Student: The target is a colicin immunity protein from Neisseriaceae: MTRTELIRLGERILAAEDDEALLEDLMAQFDRHVPHPEGSSLFFYPAGWNARSGSLADYAPTAEEVVDACLAYRPVCL

The starting binder is an antibody Fv: VH: EVQLVQSGAEVKKPGASVKVSCKASGYTFTLYAMYWVRQAPGQGLEWIGEILPKNGVTNFNEKFKSRATLTVDTSTSTAYLELSSLRSEDTAVYYCARLYLSSYWGQGTLVTVSS VL: DIQMTQSPSSLSASVGDRVTITCKASQNINNKLAWFQQKPGKAPKGLIRSGNTLASGVPSRFSGSGSGTDFTLTISSLQPEDFATYYCQQRRSSTLTFGQGTKVEIK

Backbone model:
């Protein structure tokens, strides 16, 4: 799946609102095509969020920002 | 339809603890932080803290950090606030809320602390 | 903590009036401000986030403006259902704080 296709899918995820079944399907599709282990959850909260990161109350990424973060992921070599 | 349904009113004595539940439905519970806010009679709103159900990580108002515990049960989509060492000034309506893009609030739980 | 001060603490207005409520932060909060409406005996309802972004389903007569420390909620033509108490909330710091509220009453 291309970057542009992932951004379009991400826009659909953000637009799904509280349609729970649609959201679940779209997030599963997204997660199959990105290397980031948190994947589509990054539409809703930032990677590694903790109390020092501040409140989640106004977290509102663009689809492009999430897709780029997911595609830029580098696995830790063990 | 998103709903947050809270447990019923409580009457407690000073020094006791109270645990308020907030059952969520109509959305994916683990994706959104749950917020706790209280309102004393005739007063404004006061933030207590937040919890992300996915990982249980919390962020607290320092005023409550030593006395408040936030937990979740993801199998029942329920969030909990426990407040210990209660004082009369803790008498308030306690709300759970999801404050992401759209805000959803529970109906509130009145906790009365009196001797 | 960031203190939020609302003005006025209460006001009386008639249906159709333009109503303006202000909120001042004790330090710069960029645009990290939300507005809530609360009716007696009810939970609060979100109106605006990020200073000026209307929540879904909120009528267009509500608007928010400002950034930094000074913010305004405007109701362009007050309706009967708008008589309520309004709160601002800052979301810049790790400790979220509310303003003390502004009660809008019918004249």

Where do they meet?

Tutor: The site spans helical residues, including L14, L23, M27, F43, F44 and L56 to D58, and loop residues, including E17, D18, Y45, W49 and S55. Binder residues carry HC or LC, for heavy or light chain, and are numbered sequentially along each chain; unprefixed residues are the target's. All structures and mutation effects here come from prediction rather than measurement.

Student: We begin with HC E50Y + HC N59G + LC L96E. HC E50 lies against W49 and hydrogen-bonds to S55 and the L56 backbone, HC N59 touches A51, and LC L96 touches S55. Is predicted binding better, worse or the same?

Tutor: Much worse, with no reliable pose. Losing the glutamate's hydrogen bonds may matter, but the mutations can't be separated.

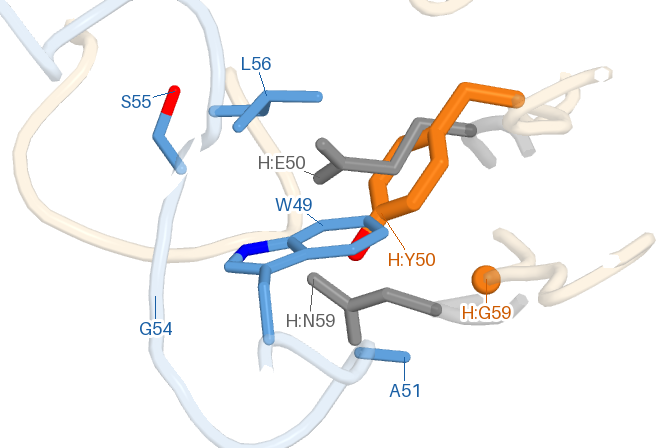
HC E50Y + HC N59G near W49, A51, S55 and L56, with old side chains gray, new ones orange and target residues blue. Here and below, any dashes link polar atoms that lie close in one sampled model; the text follows the consensus of the predictions, so the two can differ.

Student: If we swap in only HC E50Q, at that same CDR-H2 contact with S55 and L56, does the modelled hold change?

Tutor: Yes, it loses hold badly, leaving no credible pose. Glutamine is about the same size, but neutral, with a donor replacing one acceptor oxygen. That suggests this spot needs the carboxylate.

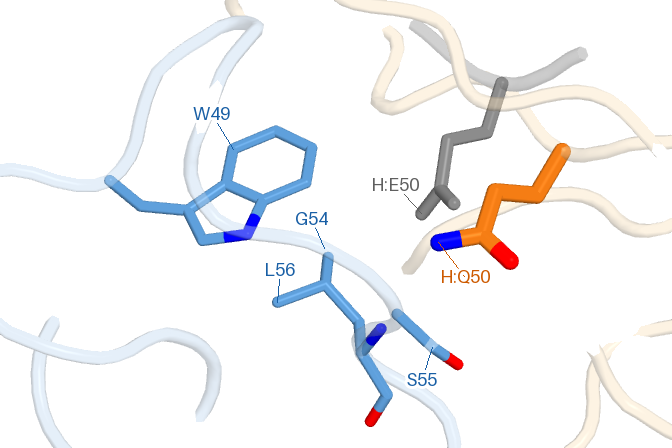
HC E50Q beside W49, S55 and L56.

Student: Judge HC E50R + HC L52S, where the neighboring leucine rests on Y45, W49 and L56. Does predicted binding drop?

Tutor: Yes, steeply, and no clear pose emerges. Arginine cannot accept the glutamate's hydrogen bonds, and serine probably leaves that hydrophobic patch uncovered.

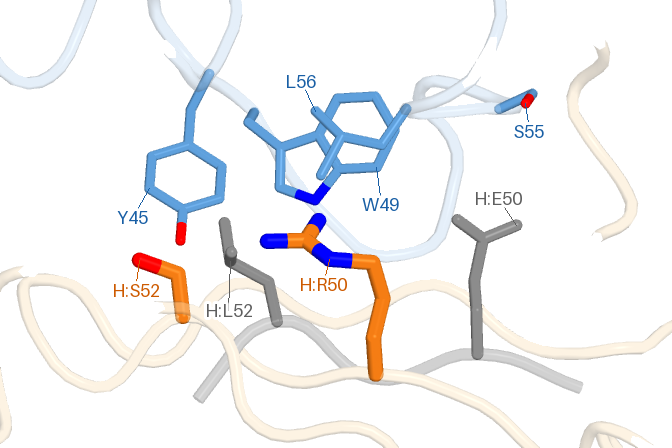
HC E50R + HC L52S near Y45, W49, S55 and L56.

Student: Estimate the effect of HC G26N + HC N55S + HC L99K. The old residues only graze the target: the glycine at D18 and E20, the asparagine at W49, the leucine at A57.

Tutor: It likely impairs binding severely, and the pose becomes uncertain. Such light contacts don't explain it, though lysine might disturb the packing of CDR-H3.

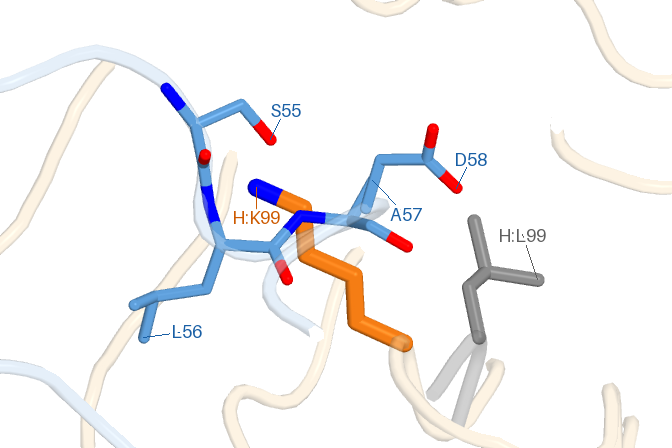
HC L99K, overlaid on the parent pose, near S55, L56, A57 and D58.

Student: Take HC E50D + LC R91T + LC S94Y. Besides the glutamate's bonds, this involves LC R91, which hydrogen-bonds to the A57 backbone and salt-bridges D58, and LC S94, which brushes A51 and G54. Is predicted affinity enhanced?

Tutor: No, greatly diminished, without a dependable pose. Aspartate may be too short to reach its partners, and threonine cannot form the salt bridge.

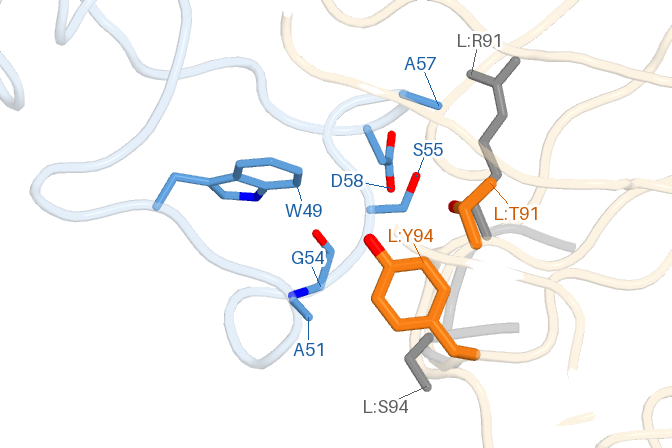
LC R91T + LC S94Y near A51, G54, A57 and D58.

Student: In CDR-H1, HC Y32 sits against F44. Is HC Y32F predicted to be better, worse or the same?

Tutor: Better, so it becomes the parent sequence. HC F32 keeps F44 and also touches E17, while the HC S102 backbone gains a hydrogen bond to E17. Removing the hydroxyl probably lets E17 settle closer while preserving the aromatic contact.

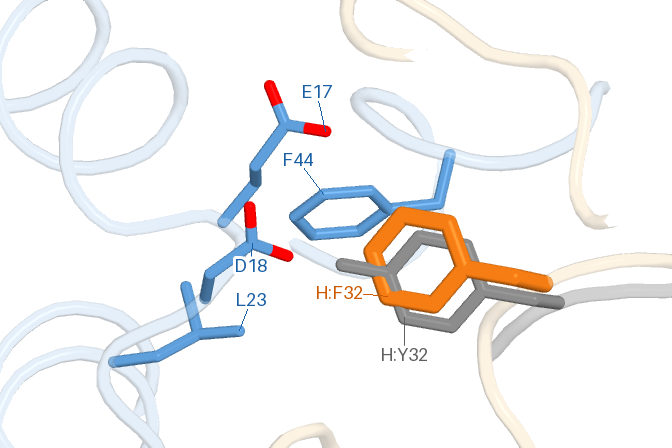
HC Y32F among E17, D18, L23 and F44.

Student: HC T58 skims A51, HC R98 forms salt bridges with E17 and D18, and LC R92 has no consistent contact. Does HC T58I + HC R98D + LC R92G change the modelled hold?

Tutor: Yes, it weakens sharply, with no settled pose. The likeliest cause is aspartate facing an acidic patch, turning attraction into repulsion, though that mutation isn't isolated.

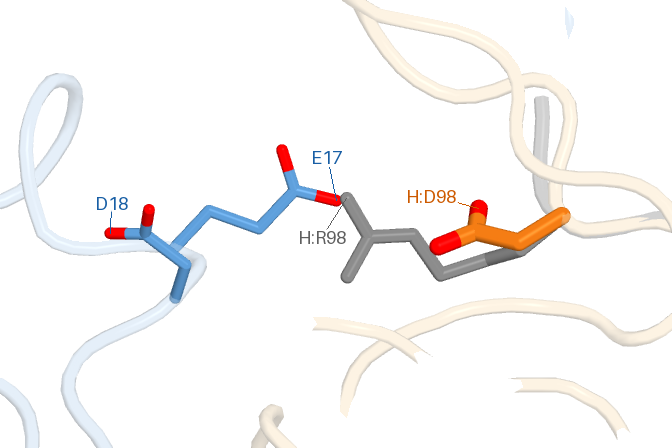
HC R98D facing E17 and D18.

Student: Judge HC F32Y + HC S102T + LC L96R. The phenylalanine touches E17 and F44, the serine's backbone bonds to E17, and the leucine touches S55. Does predicted binding drop?

Tutor: Yes, a long way, and the pose is unresolved. Tyrosine undoes the earlier gain, but the starting design tolerated it, so the other mutations probably contribute. Arginine may fit poorly beside S55.

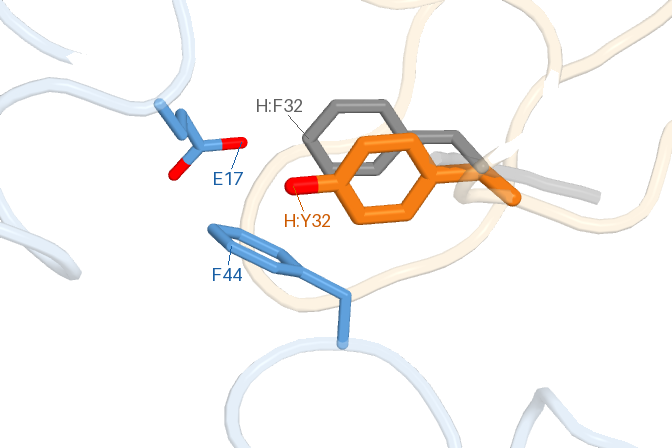
HC F32Y, overlaid on the parent pose, beside E17 and F44.

Student: Estimate HC L52E + HC Y104N. The leucine covers Y45, W49 and L56, and the tyrosine leans on D18 and hydrogen-bonds to it.

Tutor: It likely impairs binding heavily; no trustworthy pose remains. Burying a charge against hydrophobic side chains is costly, and asparagine may fall short of D18.

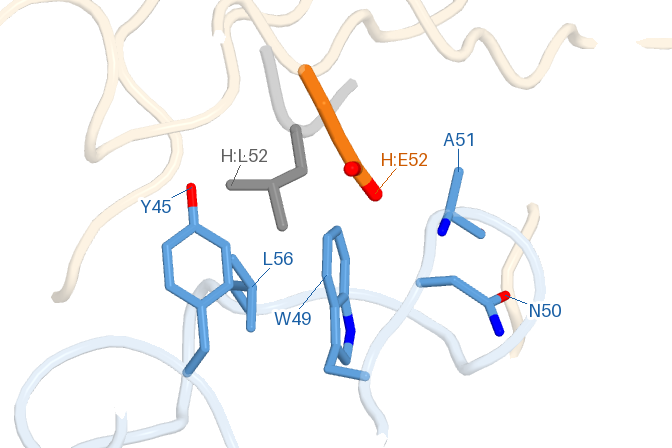
HC L52E near Y45, W49 and L56.

Student: Next is HC Y27H + HC F32D + HC L52F. HC Y27 lightly touches E17, D18 and E20, HC F32 meets E17 and F44, and HC L52 covers its hydrophobic patch. Is predicted affinity enhanced?

Tutor: No, strongly diminished, with no convincing pose. Aspartate gives up the ring contact with F44 and may repel E17, while phenylalanine could be too bulky beside W49.

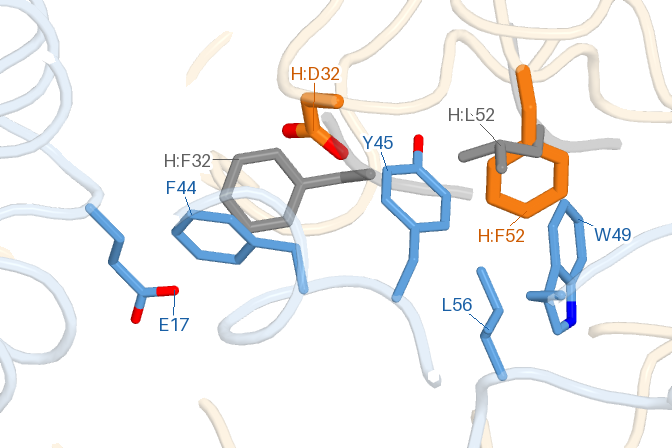
HC L52F + HC F32D near E17, F44, Y45, W49 and L56.

Student: HC L31 contacts M27 and F44, LC K32 contacts D58, and LC L96 contacts S55. Is HC L31V + LC K32R + LC L96M predicted to be better, worse or the same?

Tutor: Much worse. The LC replacements keep their partners, and HC S102 gains a hydrogen bond to E17, but HC V31 reaches only F44. Losing M27 may hurt, although that alone hardly explains so large a fall.

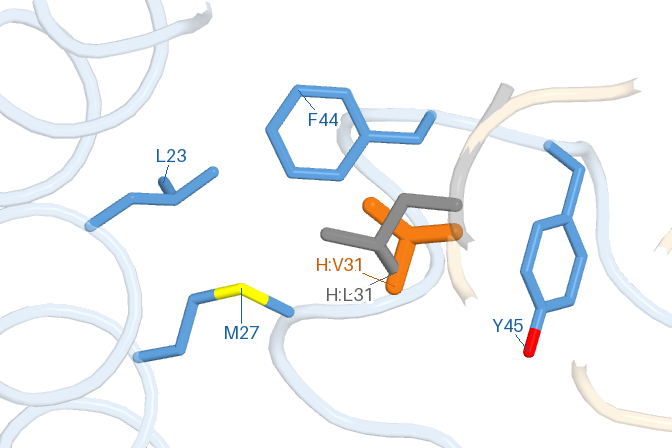
HC L31V near L23, M27, F44 and Y45.

Student: HC K54 rests against Y45, and LC L96 against S55. With HC K54H + LC L96P, does the modelled hold differ?

Tutor: Yes, it holds on better, and both enter the parent sequence. HC H54 stays against Y45 and adds a hydrogen bond to it. LC P96 keeps S55, and LC S94 now meets G54. Histidine offers a ring and a polar partner for tyrosine, while proline may steady CDR-L3; either could be responsible.

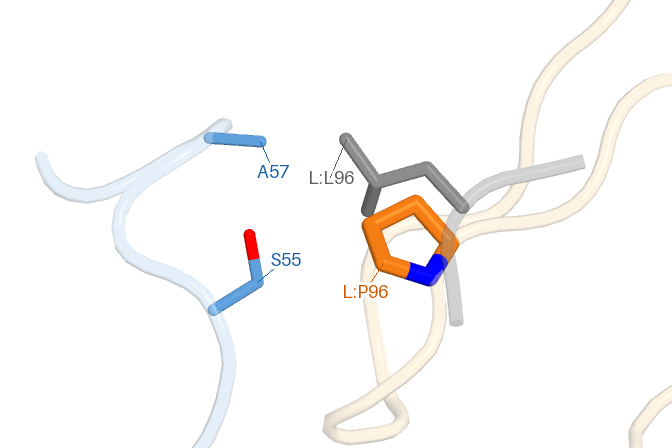
LC L96P beside S55 and A57.

Student: Judge HC T28I + HC Y100G + HC L101R. The threonine grazes E20 and L23. The tyrosine touches L14 and F44 and hydrogen-bonds to the F43 backbone, and the leucine touches L14. Does predicted binding drop?

Tutor: No, it climbs, and the parent sequence takes all three. HC I28 lies against E20, L23 and E24. HC G100 merely brushes A57, but HC R101 contacts L14 and A60 and hydrogen-bonds to the backbones of F43 and P61. HC S102 now bonds to E17 through its side chain instead of its backbone. Glycine plausibly makes room for arginine to take over the tyrosine's role, while isoleucine adds nonpolar contact.

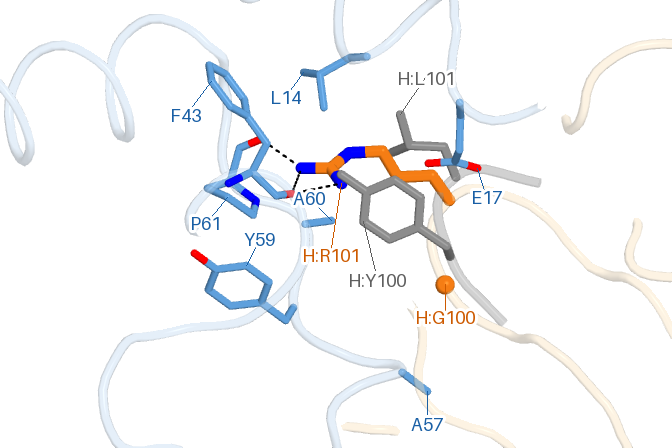
HC L101R + HC Y100G near L14, F43, A57, A60 and P61.

Student: Estimate HC L31M + HC L52I. The first leucine sits on M27 and F44, the second on Y45, W49 and L56.

Tutor: It likely impairs binding greatly. Both replacements keep those partners, and the backbones of HC T30, HC M31 and HC F32 gain hydrogen bonds to Y45. However, HC H54 loses Y45 and HC E50 loses its bond to L56. The altered shapes seem to rearrange the area around Y45 at the expense of CDR-H2.

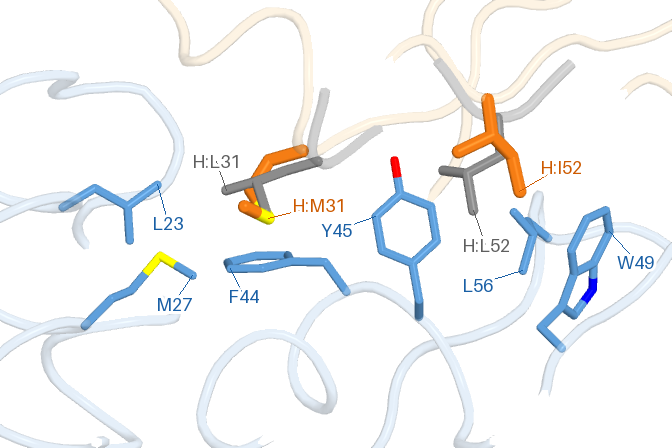
HC L31M + HC L52I near M27, F44, Y45, W49 and L56.

Student: Consider HC E50Y + LC R91A + LC P96Y. The glutamate bonds to S55 and L56, the arginine now lies against A57 and D58, and the proline touches S55. Is predicted affinity enhanced?

Tutor: No, far diminished, with no reliable pose. The carboxylate is gone again, the tyrosines may crowd S55, and alanine offers D58 little.

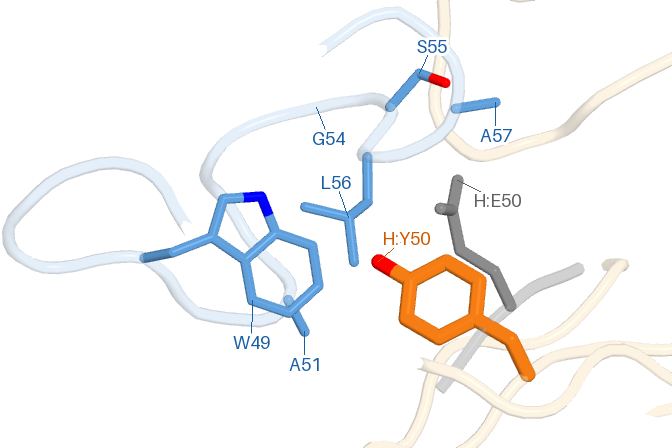
HC E50Y near W49, S55, L56 and A57.

Student: HC I28 contacts E20, L23 and E24, while HC L99 just brushes A57. Is HC I28T + HC L99G predicted to be better, worse or the same?

Tutor: Worse. HC T28 only skims E20 and L23, HC G99 makes no lasting contact, and HC Y35 loses its contact with A57. This fits a benefit from isoleucine, but the leucine may also support its neighbors.

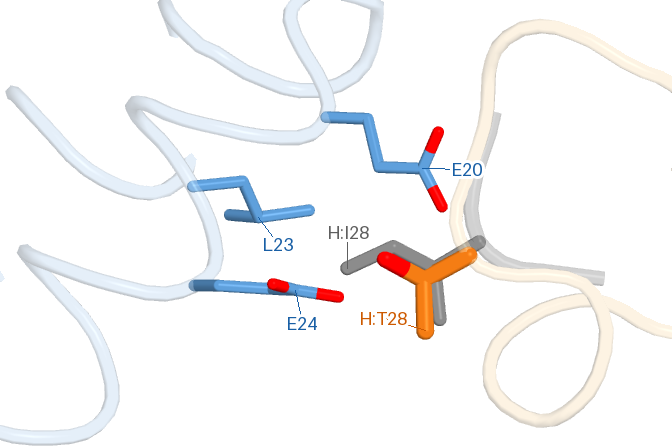
HC I28T beside E20, L23 and E24.

Student: HC Y35 touches A57, HC L52 covers Y45, W49 and L56, and HC R98 pairs with E17 and D18. Does HC Y35F + HC L52I + HC R98S alter the modelled hold?

Tutor: Yes, it loses much of its hold, and no firm pose appears. Serine removes the salt bridges, and isoleucine's branching may suit the patch poorly, but the individual effects are unknown.

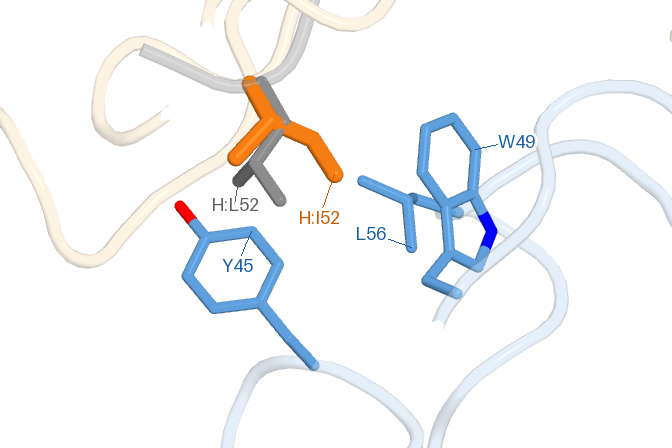
HC L52I near Y45, W49 and L56.

Student: Which design comes out best overall?

Tutor: The one carrying HC T28I + HC Y32F + HC K54H + HC Y100G + HC L101R + LC L96P. It is predicted to bind far better than the start, with a confidently modelled interface.

Its sequence is: VH: EVQLVQSGAEVKKPGASVKVSCKASGYIFTLFAMYWVRQAPGQGLEWIGEILPHNGVTNFNEKFKSRATLTVDTSTSTAYLELSSLRSEDTAVYYCARLGRSSYWGQGTLVTVSS VL: DIQMTQSPSSLSASVGDRVTITCKASQNINNKLAWFQQKPGKAPKGLIRSGNTLASGVPSRFSGSGSGTDFTLTISSLQPEDFATYYCQQRRSSTPTFGQGTKVEIK

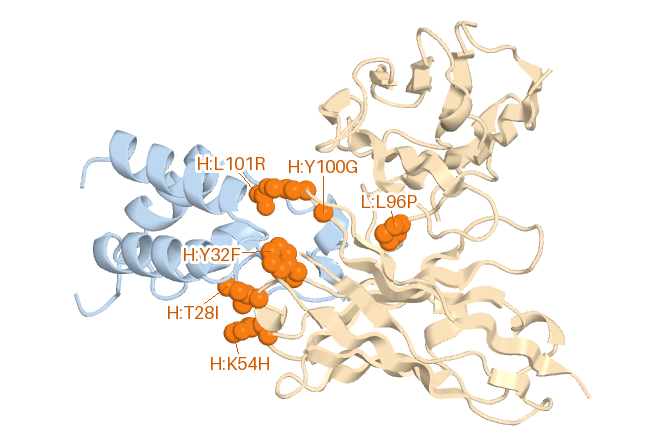
The whole final complex, with the target pale blue, the binder pale orange and side chains that differ from the start as orange spheres.

Student: So what does this target want from a binder?

Tutor: The predictions favor glutamate at HC 50, accepting hydrogen bonds from S55 and the L56 backbone, and phenylalanine over tyrosine at HC 32, against F44. Single mutations support both.

The rest is inferred from combinations. The nonpolar surfaces appear to suit isoleucine at HC 28 and leucine at HC 31 and HC 52. The acidic patches favor positive partners: HC R98 for E17 and D18, and LC K32 and LC R91 near D58. HC H54 beside Y45, together with LC P96 beside S55, is favored, as is HC G100 with HC R101 reaching the target's backbone.

The predictions argue against replacing HC E50, placing acids opposite E17 and D18, or putting polar residues at HC 52. Even conservative swaps involving the leucines at HC 31 and HC 52 fare poorly, so shape seems to matter alongside hydrophobicity.